# Side-chain swaps in a minibinder against a four-helix bundle

An asparagine on one target helix meets three residues of the starting binder at once, with a nonpolar patch beside it and acidic side chains farther along. The target is a four-helix bundle protein from Bacteroidota, and the binder is an 80-residue minibinder.

Target sequence: MNYKGFKELECYKQARLLRMYISNLVKKFPGSEKYFLVAQMVDCSRSVTRNIAEGYGRYTFTDTRNFFIIARGSTTETMEQLSTAFDEQYITQEELNTAEQQCELTFKLINGYIGYLEKSRKGTMLPSSPNS

Starting design: MSEMAEDLRSILNSLGDGELTQEKRKGALAAMGFYIMNGSPENKRAAREELREALKNMPEDATPDEVIEKLEAIVEKYKQ

Computed backbone of the complex, before any changes:
């Protein structure tokens, strides 16, 4: 069975787009936030892709699922951080809406994969995955 | 044991044996996002902050049971 890598997962592709959007968005935040909100948002959005990759490399479905749960939670944390950035007036309403759409899609794709893993734990195989 | 408690125990085990490392604290906090989603925006923010502070203040030798009990109590508080 051919190795396809975590980079081919739709949730990883979308999480990478979110990470890149956040990375660019925070560049205009004031320097006073460099070690606070900026650092937090960069770390949190990087945690999403990192945990998808980590989970994909795990031996058991249980471990894989657990890292995807962490990635899902980091996505929700990024959504809260975006709300904070908006409240501080660092981003526009349009920027907030765009970033929230990226977070929502990321969340949906990760959550869908977790559901796949739940079905696999109760059954024999994930519908379209070779193995985890 | 609740589904949340089972998930937390499983996640803490997946992040390694032994002490409550910073990686475990971050992972536990992230995982709780799903279980606090149904509140008002204000309650979600308050719950997340209280969970973060609880995890920050727990000693490194806290057991999984102690972590689970503390976090469950916080989530239950914000369901009301």
């Amino acid at each position: 069975m051919n190795y396809k890598g975590f980079k081919e997962l739709e949730c990883y592709k979308q999480a990478r787009l979110l990470r890149m959007y956040i990375s660019n968005l925070v560049k205009k935040f004031p320097g006073s936030e460099k070690y606070f909100l900026v650092a937090q948002m960069v770390d949190c959005s990087r945690s999403v892709t990192r945990n998808i990759a980590e989970g994909y490399g795990r031996y058991t479905f249980t471990d894989t699922r657990n890292f995807f749960i962490i990635a899902r939670g980091s996505t929700t944390e990024t959504m809260e951080q975006l709300s904070t950035a908006f409240d501080e007036q660092y981003i526009t309403q349009e920027e907030l809406n765009t970033a929230e759409q990226q977070c929502e899609l990321t969340f949906k794709l990760i959550n869908g994969y977790i559901g796949y893993l739940e079905k696999s734990r109760k059954g024999t195989m994930l519908p379209s995955s070779p193995n985890s | 044991m609740s589904e949340m408690a089972e998930d937390l125990r499983s996640i803490l085990n997946s992040l390694g044996d032994g002490e409550l490392t910073q990686e475990k604290r971050k992972g536990a906090l992230a995982a709780m996002g799903f279980y606090i989603m149904n509140g008002s925006p204000e309650n979600k923010r308050a719950a997340r902050e209280e969970l973060r502070e609880a995890l920050k203040n727990m000693p490194e030798d806290a057991t999984p049971d102690e972590v689970i009990e503390k976090l469950e109590a916080i989530v239950e508080k914000y369901k009301q």

Every structure and binding outcome here is computed, not measured. Each candidate modifies the working design, the best so far, and swap positions always refer to the binder.

## A to I at position 31, D to S at position 61

Binder A31, in helix 2, grazes target I69, while loop residue D61 has no steady target contact. With both swaps, predicted binding worsens sharply. I31 rests against target I69 and I70 and S61 makes no lasting contact, which does not explain the loss.

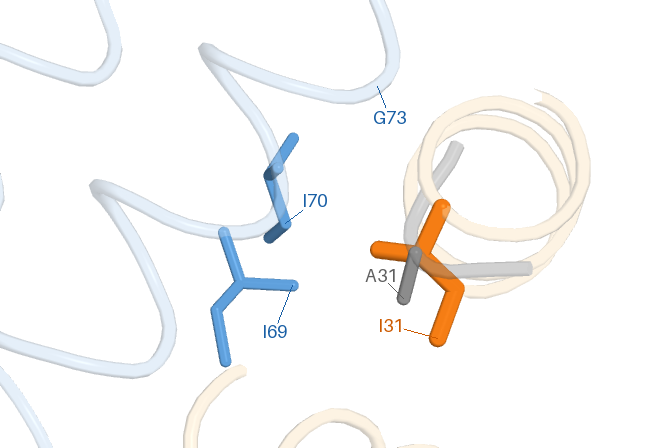
A to I at position 31, with the old side chain gray, the new one orange, and target I69, I70 and G73 blue. Dashes in these pictures mark polar contacts in a single prediction; only those that persist from model to model count as bonds in the text.

## A to I at position 31

This candidate changes only the alanine that grazes target I69. With the swap in place, the binder is predicted to bind worse. I31 again meets target I69 and I70, but binder L15 loses I70, suggesting crowding. The milder loss hints that the position 61 swap carries its own cost.

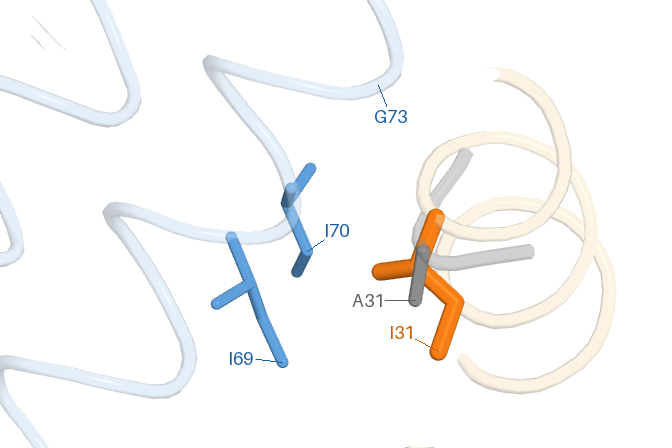
A to I at position 31, beside target I69, I70 and G73.

## I to A at position 11, F to N at position 34

Binder I11, in helix 1, lies against target N66, I69 and I70, and F34, in helix 2, against target R72. The predicted outcome is a large loss of affinity. No reliable pose emerges; lost nonpolar surface may be responsible, but neither swap is isolated.

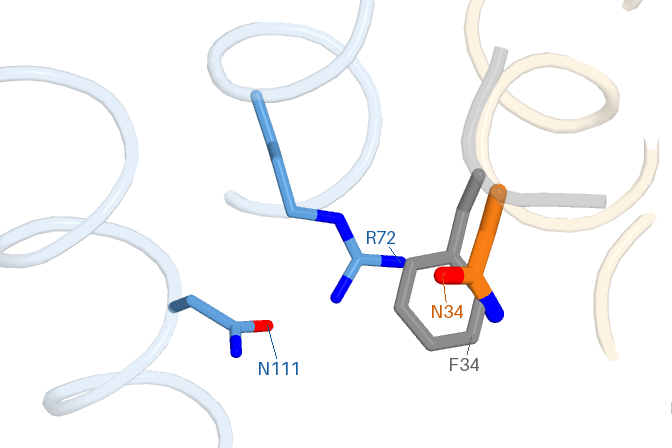
F to N at position 34, overlaid on the earlier pose near target R72 and N111.

## L to A at position 71

Binder L71, in helix 4, has no steady target contact. Shortening it is expected to lower affinity greatly. The pose becomes uncertain, perhaps because leucine supports the binder's own fold.

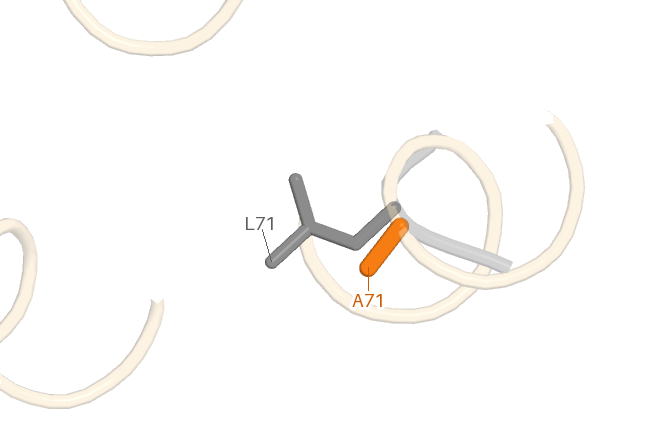
L to A at position 71, overlaid on the earlier pose with no target residue nearby.

## I to A at position 11, A to I at position 31

Binder I11 contacts target N66, I69 and I70, while A31 just reaches I69. Where both swaps are made, modelled affinity slips. The binder sits differently, with A11 brushing target R72 and N111, and I31 against target F107 and N111. Bulk at position 31 apparently cannot replace I11.

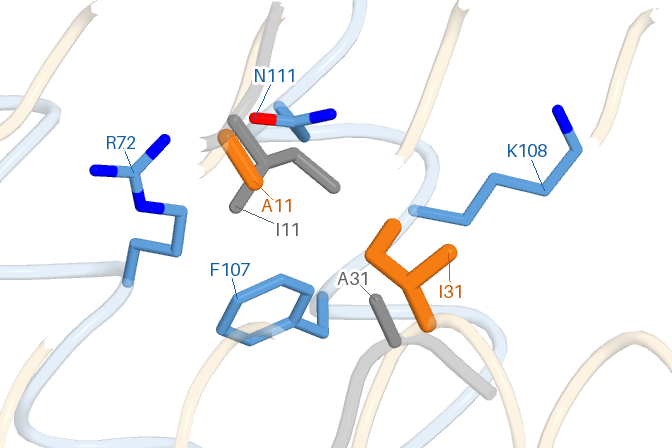
I to A at position 11 and A to I at position 31, with the old binder overlaid on the new pose near target R72, F107, K108 and N111.

## F to L at position 34, R to D at position 48

Binder F34 leans on target R72, and R48, in helix 3, on target E77. With both replaced, the binder is predicted to bind far more loosely. No dependable pose remains. Aspartate may repel target E77, though leucine's share is unknown.

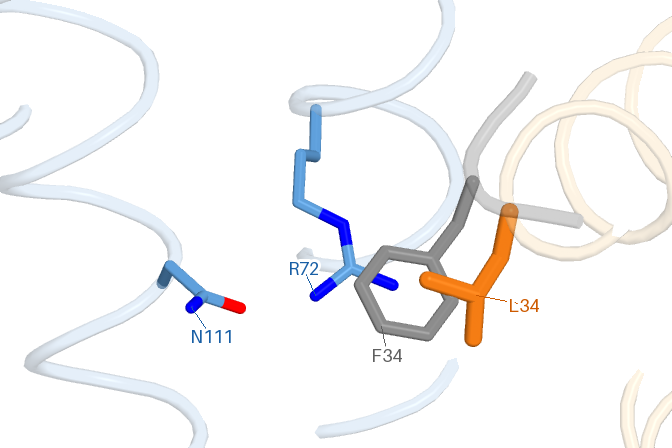
F to L at position 34, near target R72 and N111.

## R to K at position 45

Binder R45, in helix 3, forms salt bridges with target E80 and D87. With lysine, computed binding worsens. K45 only brushes target E80, and binder S14 and L15 lose contacts too. Arginine's longer, branched side chain probably spans the two acids better.

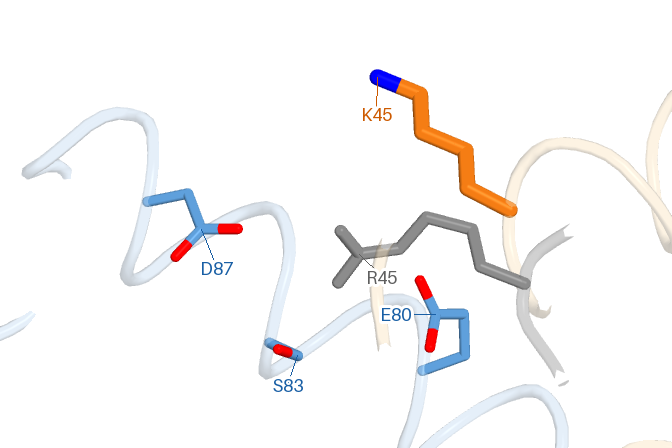
R to K at position 45, near target E80, S83 and D87.

## S to R at position 10

Binder S10, in helix 1, hydrogen-bonds to target N66 through both backbone and side chain. With arginine in place, the binder is expected to bind far worse. It has no convincing placement, possibly because arginine is too large here or repels target R65.

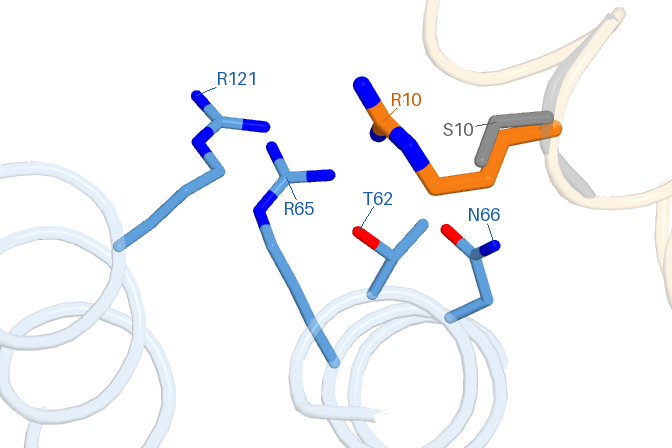
S to R at position 10, overlaid on the earlier pose near target T62, R65, N66 and R121.

## D to E at position 7, F to N at position 34

Binder D7, in helix 1, forms a salt bridge with target R65, and F34 rests on target R72. The prediction is a loss of affinity. E7 keeps the bridge and N34 hydrogen-bonds to target R72, but binder I11 loses target I69. The starting sequence remains the working design.

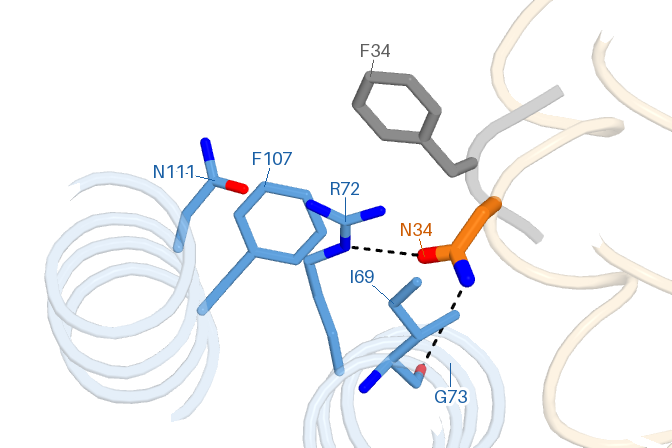
F to N at position 34, near target I69, R72, G73, F107 and N111.

## F to N at position 34

Here only the phenylalanine against target R72 changes. The swap is expected to raise affinity greatly, and this candidate becomes the working design. N34 still lies against target R72, hydrogen-bonding to it and to the backbone of target I69, while binder R45 gains target T84. An amide likely satisfies polar groups that a phenyl ring cannot. In hindsight, the losses in pairs containing N34 point to the swaps at positions 11 and 7.

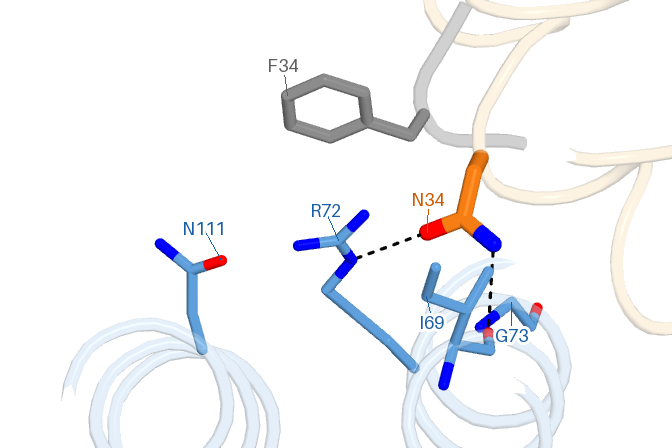
F to N at position 34, near target I69, R72, G73 and N111.

## S to W at position 14, G to L at position 33

Binder S14, in helix 1, hydrogen-bonds to target D63 and N66 and, through its backbone, to target R58. Binder G33, in helix 2, skims target G73 and T76. Where both are enlarged, predicted affinity falls steeply. W14 spreads over target D63, N66, F67 and I70, and L33 meets target T76 and E77. Binder L15 loses F67 and I70, so the added bulk may displace existing packing.

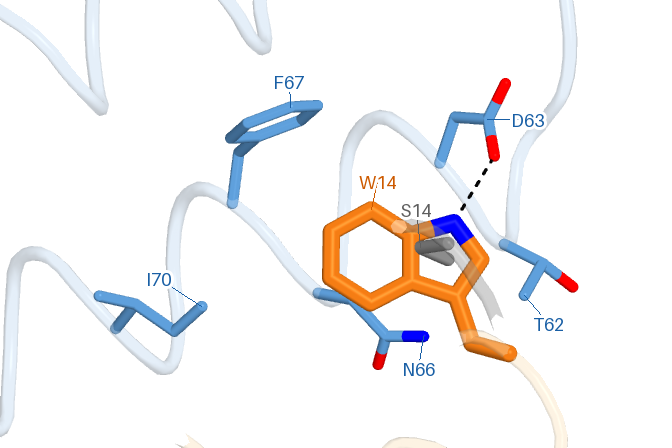
S to W at position 14, near target T62, D63, N66, F67 and I70.

## A to I at position 31, alongside N34

Binder A31 now lightly touches target I70 and G73. Once it becomes isoleucine, the modelled binder holds far more loosely. I31 contacts target I69 and I70, while binder S14 loses its packing against target N66. Again, the space seems too tight for isoleucine.

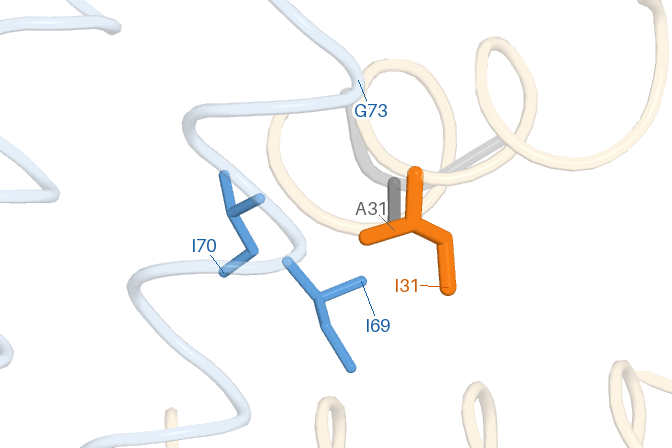
A to I at position 31, near target I69, I70 and G73.

## L to R at position 29, K to N at position 44

Binder L29, in helix 2, has no lasting target contact, and K44, in helix 3, grazes target E80. For this pair, predicted binding improves, and both swaps enter the working design. R29 forms salt bridges with target D43 and E77, while N44 has no steady partner. Binder A30 gains target S74, and binder R48 shifts from target E77 to T76. Charge pairing is the likely benefit, although neither swap is tested alone.

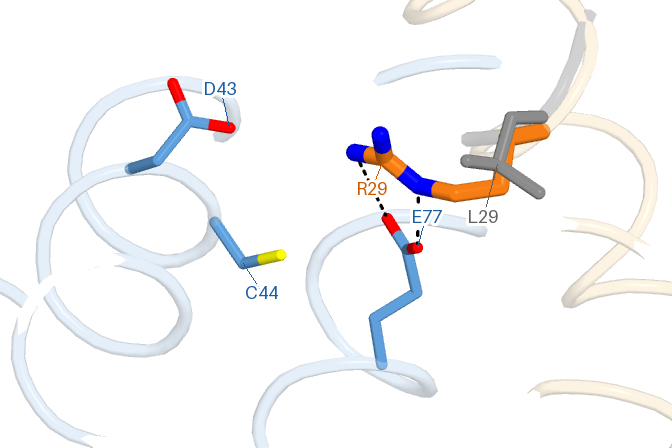
L to R at position 29, near target D43, C44 and E77.

## A to N at position 30

Binder A30, in helix 2, sits against target S74. With asparagine there, the binder is predicted to bind worse. N30 hydrogen-bonds to target S47 and S74, but binder R29, R45 and R48 each lose an interaction. The new bonds seem not to repay that disturbance.

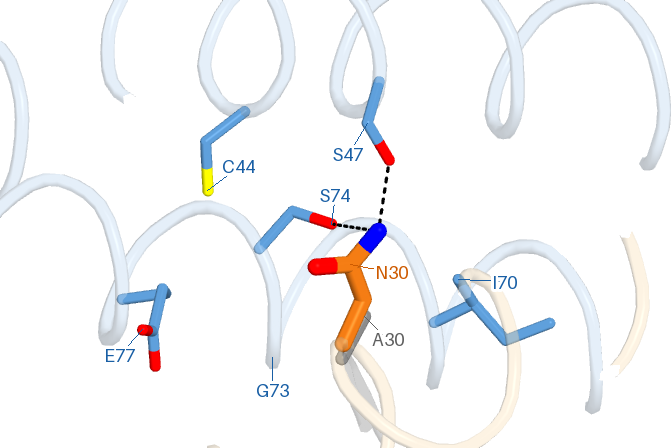
A to N at position 30, near target C44, S47, I70, G73, S74 and E77.

## R to W at position 29, R to K at position 45

Binder R29 pairs with target D43 and E77, and R45 with target E80 and D87. The computed outcome is a large loss of affinity. The pose is unresolved, plausibly because both sets of salt bridges are compromised.

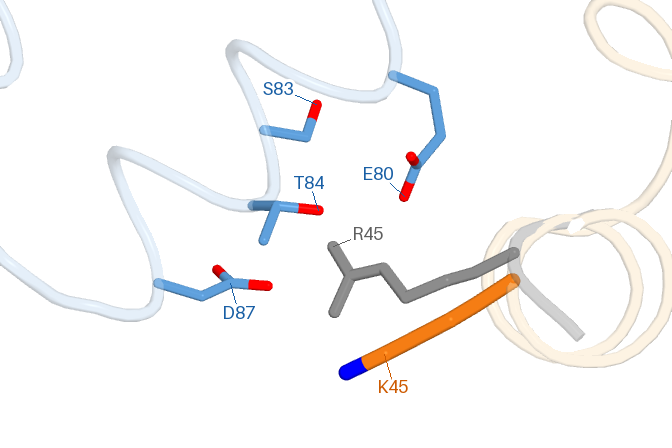
R to K at position 45, overlaid on the earlier pose near target E80, S83, T84 and D87.

## S to N at position 14

Binder S14 hydrogen-bonds to target R58, D63 and N66. Asparagine is expected to lower affinity greatly. N14 keeps only the D63 bond, and binder L15 loses target I70. As with tryptophan, a larger side chain appears to fit poorly.

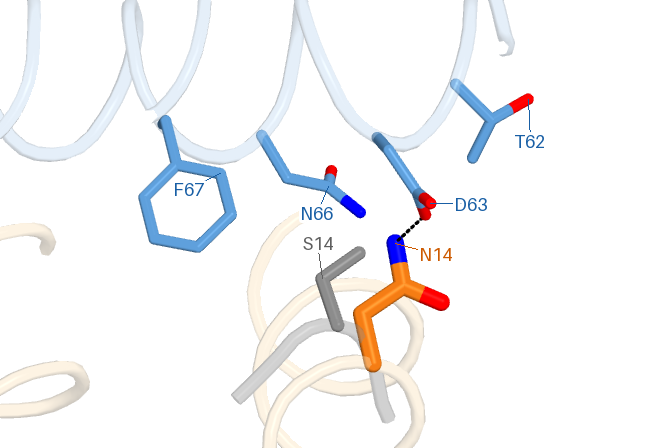
S to N at position 14, near target T62, D63, N66 and F67.

## S to L at position 10

Binder S10 makes its paired hydrogen bonds to target N66. Where leucine replaces it, predicted affinity drops. Only the backbone bond survives. Together with the arginine result, this suggests that serine's small size and hydroxyl matter.

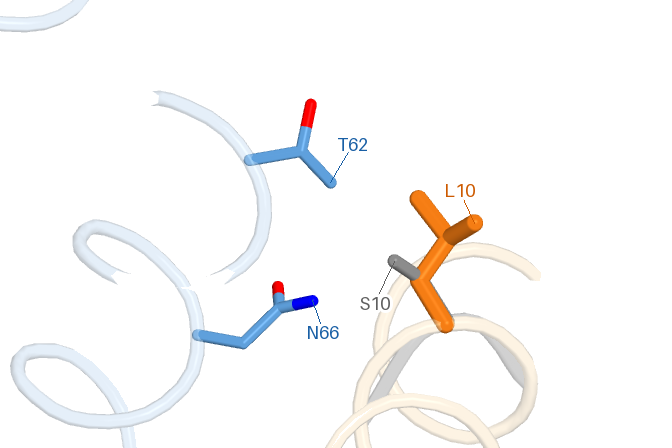
S to L at position 10, near target T62 and N66.

## The final design and what the target wants

The best design carries F to N at position 34, L to R at position 29 and K to N at position 44. It is predicted to bind far better than the start, with a confidently modelled interface.

Final sequence: MSEMAEDLRSILNSLGDGELTQEKRKGARAAMGNYIMNGSPENNRAAREELREALKNMPEDATPDEVIEKLEAIVEKYKQ

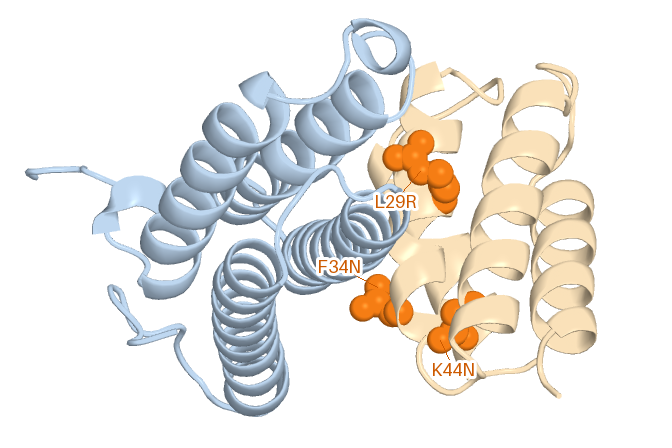
The final complex, with the target pale blue, the binder pale orange and the changed side chains as orange spheres.

On binder helix 1, the predictions favor serines at positions 10 and 14 around target N66, nonpolar I11 and L15 over target F67, I69 and I70, and aspartate rather than glutamate at position 7, facing target R65. On helix 2, they favor small alanines at positions 30 and 31, and asparagine at 34 to bond with target R72 and the I69 backbone. Arginines appear to suit the acidic surface, with position 29 facing target D43 and E77, position 45 bridging target E80 and D87, and position 48 alongside.

The predictions disfavor bulk at positions 10, 14, 30 and 31, lysine at 45, and trimming binder I11 or even L71, away from the interface. On this target, added contacts tend to help in the models only when the existing anchors stay in place.